# Fitting a nanobody to a Leptonema illini plasmid stabilization protein

The surface this nanobody covers spans a helix, neighboring strands and loops, mixing hydrophobic side chains with charged ones. It belongs to the target, a plasmid stabilization system protein from Leptonema illini.

Target sequence: MKRYKFGEHARQELILTTKGYRAISASLSRRFVKEFQATLSTIRQFPEIGVQSYGGAQKFHLDVFKYTIVYIVLDDIVHIVAVAPQRKKPGYWKDRLRNIHQ

Starting nanobody: QVQLVETGGGLVQPGGSLRLSCTASGFTLGNYTSTWYRQAPGKQRELVAVIASRTGRTNYTDSVRGRFTISRDNTKNMVYLQMNSLKPEDTAVYYCNVIGNDSWGQGTQVTVSS

All structures and outcomes here are computed predictions, not measurements. Every replacement is in the binder, and numbering runs sequentially along each chain rather than by an antibody scheme. Each variant is built on, and compared with, the best design so far.

## Y32→I

Problem: Y32 in CDR1 rests against target D63 and V64. What happens with isoleucine?

Solution: Computed binding goes down sharply, and no reliable pose emerges. A short, branched side chain may be unable to reach across this target loop.

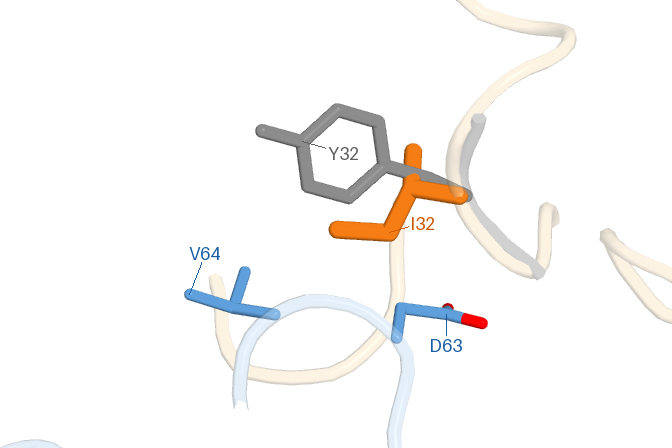
Y32→I beside target D63 and V64, with the old side chain gray, the new one orange and target residues blue. These views use one predicted model apiece and draw its polar contacts as dashes; a bond that most other predictions lack is treated as absent in the text.

## A52→G

Problem: A52 in CDR2 touches target F60. What does removing its methyl group do?

Solution: Computed binding goes far down. The complex cannot be placed confidently; glycine probably leaves a gap or loosens CDR2.

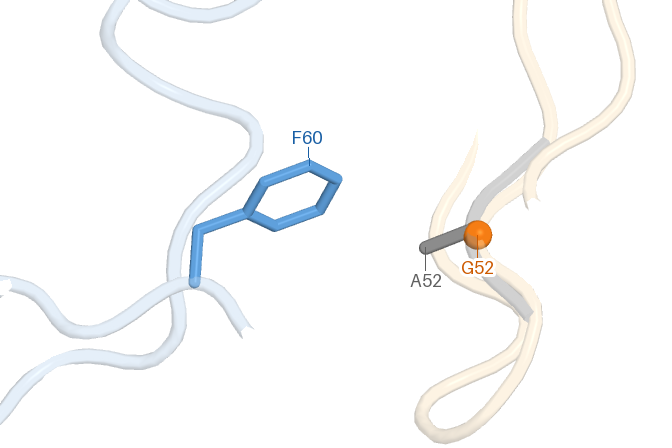
A52→G near target F60, overlaid on the earlier pose.

## N59→Y

Problem: N59 in CDR2 lies against target F46. How does tyrosine fare?

Solution: Computed binding drops steeply. Yet tyrosine touches target F46, E48 and I49 and hydrogen-bonds to the E48 backbone. These contacts do not explain the loss.

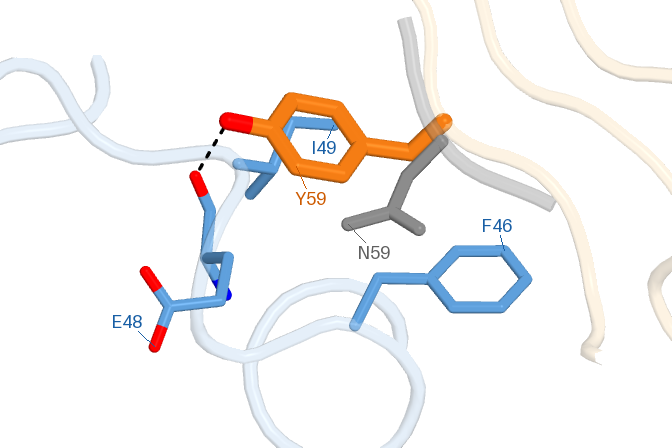
N59→Y with target F46, E48 and I49.

## I99→N

Problem: I99 in CDR3 meets A38 and T42 on the target helix. What follows from a polar replacement?

Solution: Computed binding goes down. Asparagine still touches target A38 and hydrogen-bonds to T42, which may not repay the cost of burying an amide.

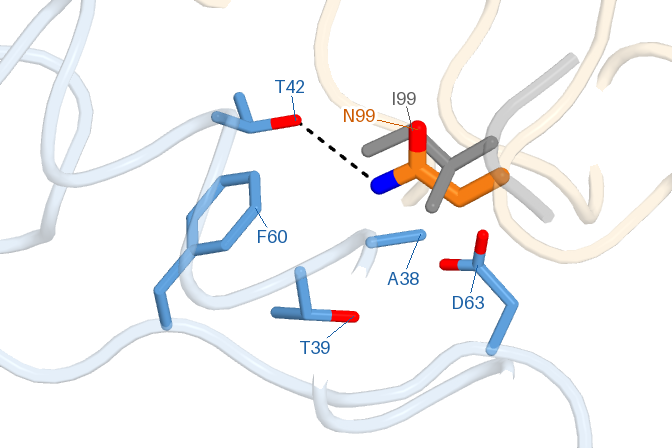
I99→N among target A38, T39 and T42.

## N59→Q

Problem: Glutamine lengthens N59, which touches target F46, by one carbon. What is the effect?

Solution: Computed binding goes up, and Q59 is carried forward. It reaches target E48 and I49 as well as F46, while binder A52 gains contact with I49. The longer, flexible chain probably settles more closely onto this loop.

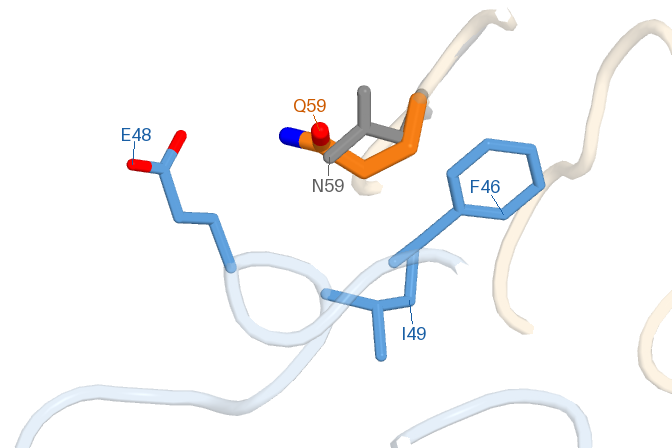
N59→Q with target F46, E48 and I49.

## R57→P

Problem: R57 in CDR2 leans on target I49 and hydrogen-bonds to the backbone of E48, I49 and G50. What does proline do?

Solution: Computed binding goes down. Proline retains the target I49 contact without the hydrogen bonds, and several other contacts slip. Its rigid ring may distort CDR2 while offering little in return.

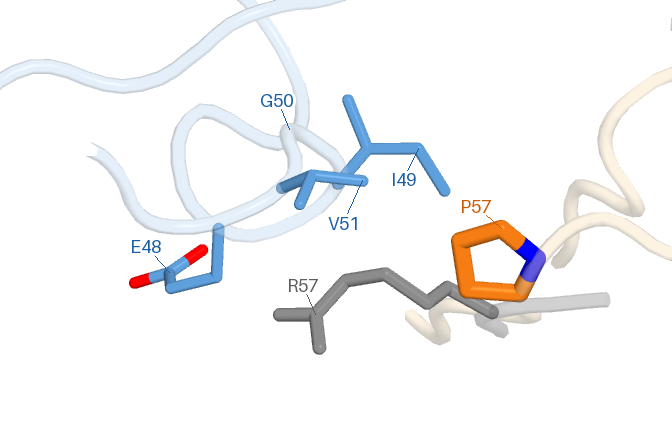
R57→P beside target E48, I49 and G50.

## G100→A

Problem: G100 in CDR3 only grazes target K34 and A38. Does adding a methyl group matter?

Solution: Computed binding goes up, so A100 is kept. It touches target E35, binder I99 shifts from target T42 to T39, and binder R54 hydrogen-bonds to the target L62 backbone. Alanine may fill a small space and steady CDR3.

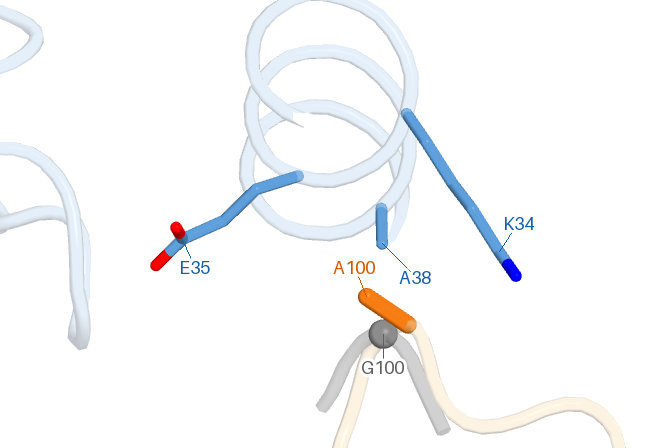
G100→A near target K34, E35 and A38.

## R54→G

Problem: R54 in CDR2 now touches target H61 and hydrogen-bonds to Q86 and the L62 backbone. What if its side chain goes?

Solution: Computed binding holds about level, and R54 stays. Glycine makes no lasting contact, suggesting that arginine's interactions bring little net benefit.

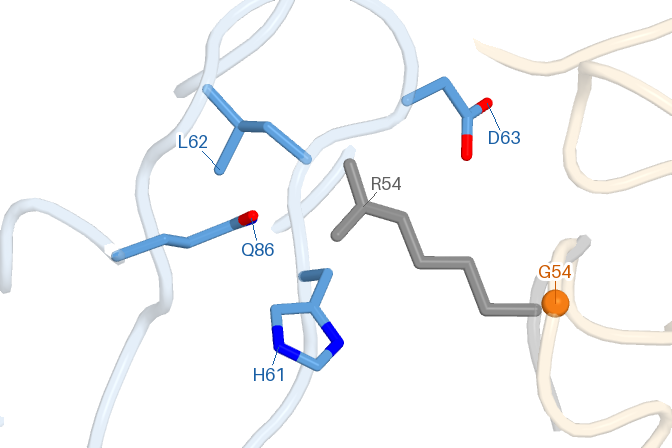
R54→G with target H61, L62 and Q86.

## T55→F

Problem: T55 in CDR2 sits against target V51. How does phenylalanine compare?

Solution: Computed binding barely moves, and T55 remains. The ring finds no steady partner, so this position is probably peripheral.

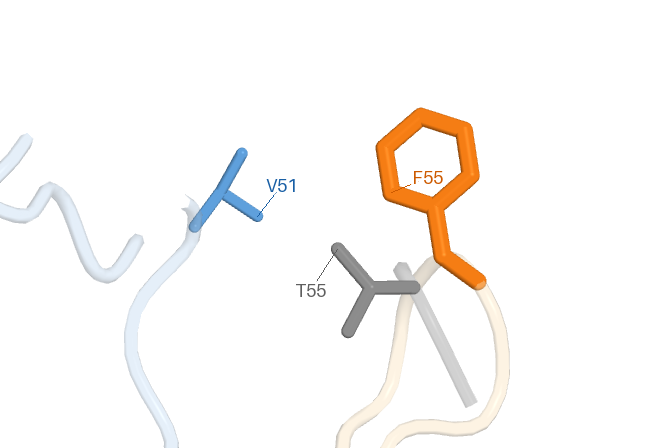
T55→F near target V51.

## S53→A

Problem: S53 in CDR2 hydrogen-bonds to target D63. What happens without its hydroxyl?

Solution: Computed binding is essentially unchanged, and S53 stays. Alanine only brushes target D63, whose bonds to binder T33 may be sufficient.

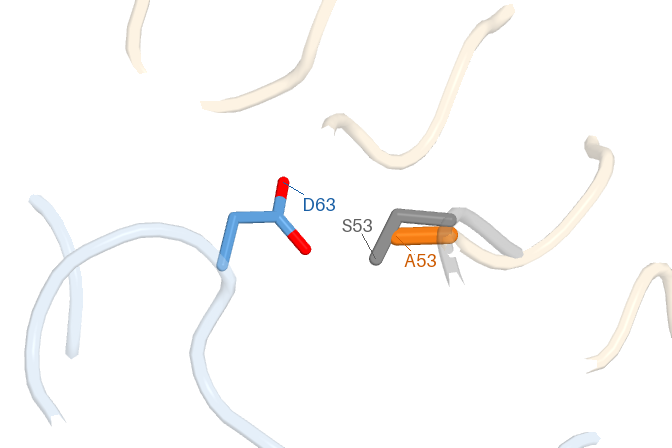
S53→A beside target D63.

## S53→D/D102→G

Problem: S53 bonds to target D63, and D102 in CDR3 forms a salt bridge with target K34. What comes of replacing both?

Solution: Computed binding goes down sharply, leaving no trustworthy pose. The new aspartate may repel target D63, and glycine cannot form the salt bridge, but their separate effects are unknown.

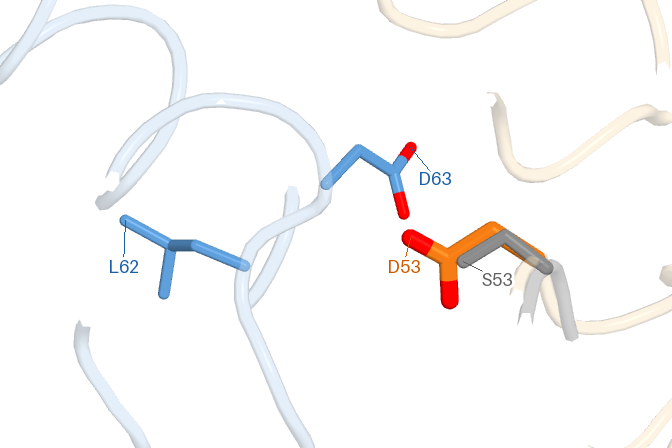
S53→D near target L62 and D63, overlaid on the earlier pose.

## R57→S/I99→K

Problem: R57 bonds to the target backbone from E48 to G50, while I99 touches target T39. How do serine and lysine fare together?

Solution: Computed binding goes down. Serine scarcely reaches target I49. Lysine hydrogen-bonds to target T39 and the H61 backbone and forms a salt bridge with D63. Burying its charge, losing arginine's contacts, or both may outweigh those gains.

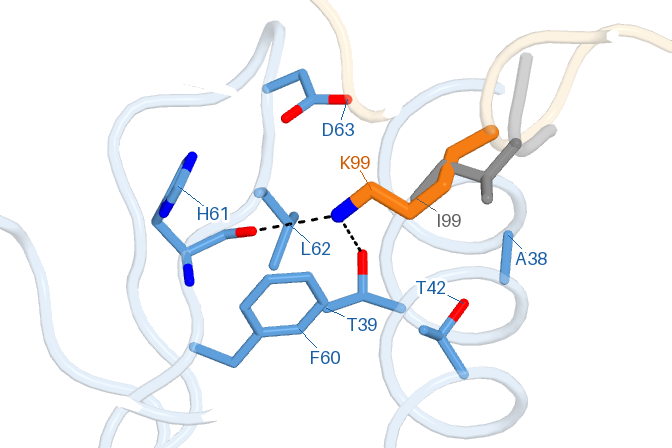
I99→K among target A38, T39, H61 and D63.

## A52→L

Problem: A52 nestles against target I49 and F60. What does a larger hydrophobic residue do?

Solution: Computed binding falls a long way. Leucine touches the same partners, but binder R54 and R57 each lose an interaction, suggesting that its bulk displaces CDR2.

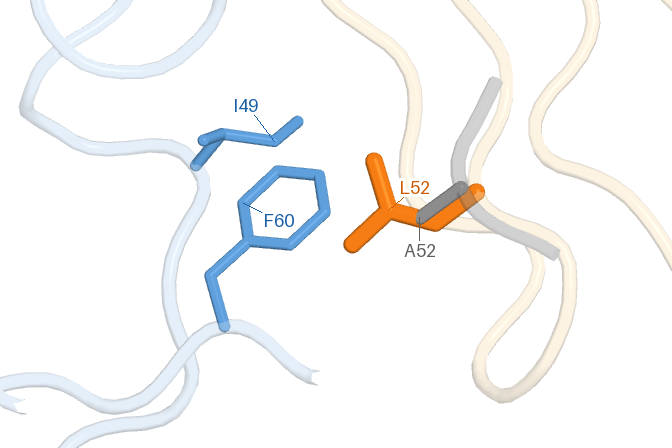
A52→L with target I49 and F60.

## Y32→R/R57→I

Problem: Y32 touches target D63 and V64, and R57 bonds to the target backbone around I49. What results from arginine at 32 and isoleucine at 57?

Solution: Computed binding goes up, and both replacements are carried forward. R32 forms a salt bridge with target D63, I57 rests on target I49 without the backbone bonds, and binder T61 reaches target F46. Charge pairing and hydrophobic contact plausibly help, though neither replacement can be credited alone.

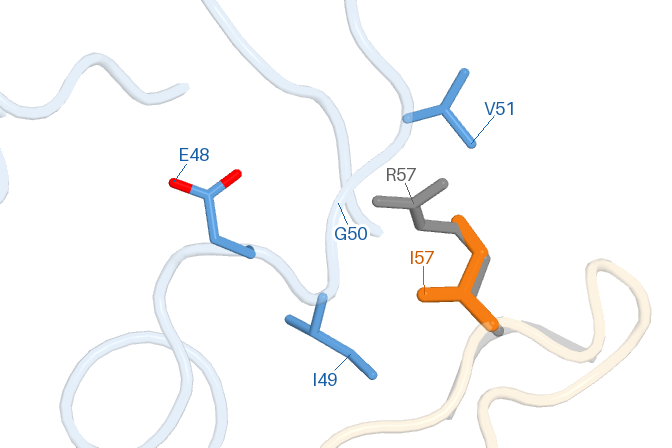
R57→I beside target E48, I49 and G50.

## T33→F

Problem: T33 in CDR1 hydrogen-bonds to target D63 through both backbone and side chain. What does phenylalanine change?

Solution: Computed binding goes far down, with no dependable pose. The ring lacks threonine's hydroxyl and probably crowds the interface.

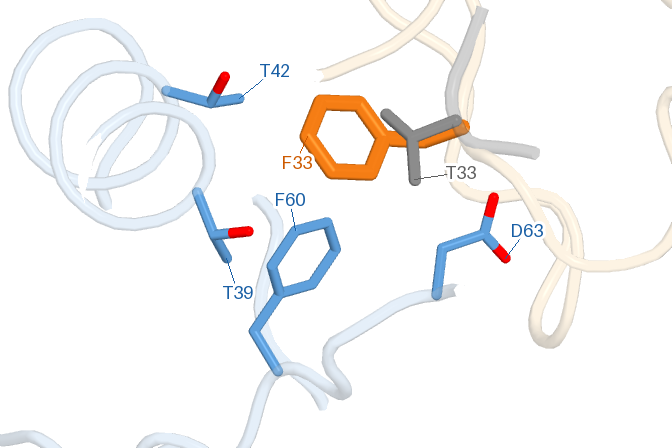
T33→F among target T39, T42, F60 and D63.

## N31→L

Problem: N31 in CDR1 lightly brushes target D63. Does leucine make a difference?

Solution: Computed binding stays about the same, and N31 is retained. Leucine is just as marginal a contact, probably lying at the rim.

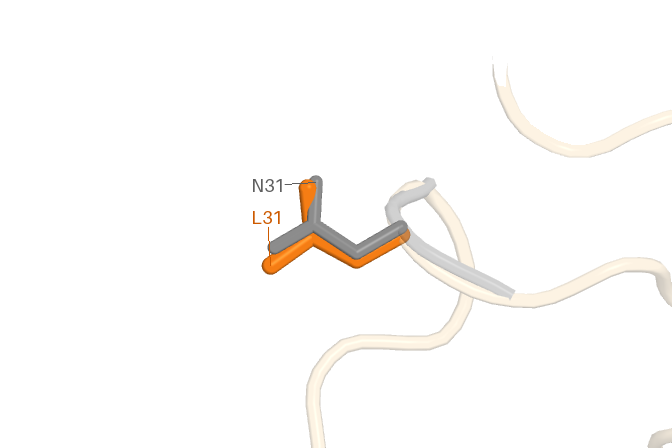
N31→L, with no target residue close enough to draw.

## I99→L

Problem: I99 now touches target T39 and D63. How does its isomer perform?

Solution: Computed binding holds roughly steady, so I99 stays. Leucine touches target A38 instead, suggesting that hydrophobic character matters more here than exact shape.

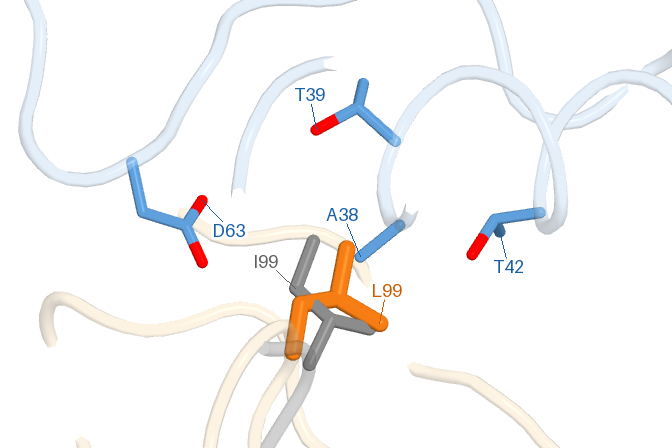
I99→L near target A38, T39 and D63.

## A52→I

Problem: A52 contacts target I49 and F60. What happens with isoleucine, which branches near the backbone?

Solution: Computed binding goes down steeply. Both partners remain, but binder R32, I57 and T61 lose close contacts. As with leucine, the space appears too tight.

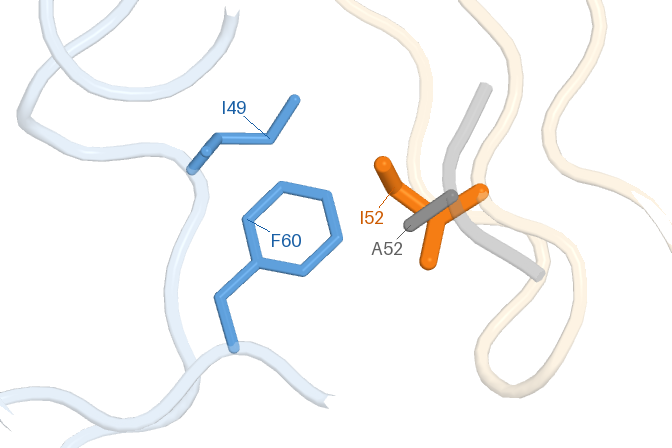
A52→I with target I49 and F60.

## Q59→H

Problem: Q59 lies along target F46, E48 and I49. How does histidine compare?

Solution: Computed binding drops sharply. Histidine keeps target F46 and hydrogen-bonds to E48 but loses I49. Together with the tyrosine result, this suggests that rigid rings fit poorly here.

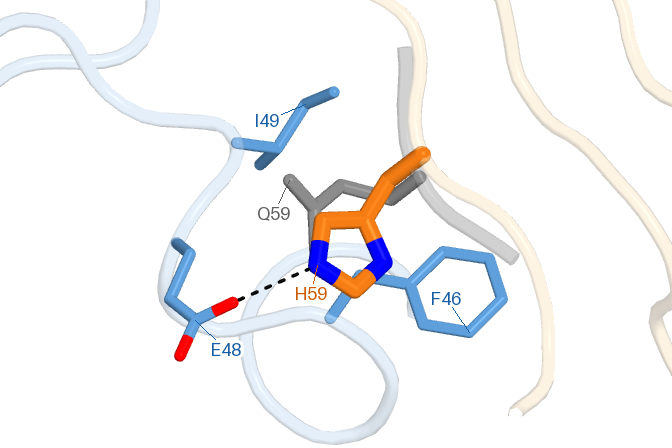
Q59→H with target F46, E48 and I49.

## What this target wants from a binder

The best design overall carries Y32→R/R57→I/N59→Q/G100→A. Its computed binding is far above that of the start, and its interface is predicted with confidence.

Final nanobody: QVQLVETGGGLVQPGGSLRLSCTASGFTLGNRTSTWYRQAPGKQRELVAVIASRTGITQYTDSVRGRFTISRDNTKNMVYLQMNSLKPEDTAVYYCNVIANDSWGQGTQVTVSS

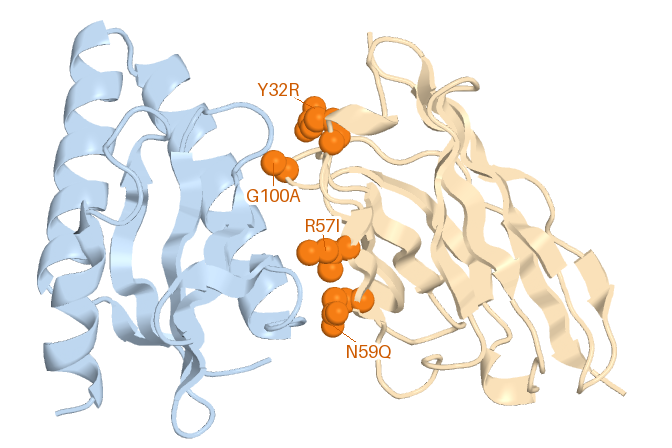
The whole final complex, with the target pale blue, the binder pale orange and side chains that differ from the start as orange spheres.

Around target D63, the predictions favor a small hydrogen-bonding threonine at binder position 33 and a salt-bridging arginine at 32, tested only alongside isoleucine at 57. Over the hydrophobic patch of target F46, I49 and F60, they favor alanine at binder position 52 and a flexible glutamine at 59, with binder L47, V50, I57 and T61 adding cover. Along the target helix, they favor isoleucine or leucine at binder position 99 and alanine at 100. Binder D102 pairs with target K34, although its own contribution is untested.

Binder positions 31, 53, 54 and 55 each tolerate the single replacement tried. The predictions disfavor isoleucine at 32, phenylalanine at 33, shrinking or enlarging 52, proline at 57, rings at 59 and asparagine at 99, as well as the pairs S53→D/D102→G and R57→S/I99→K. On this surface, a side chain's fit appears to matter more than how many contacts it makes.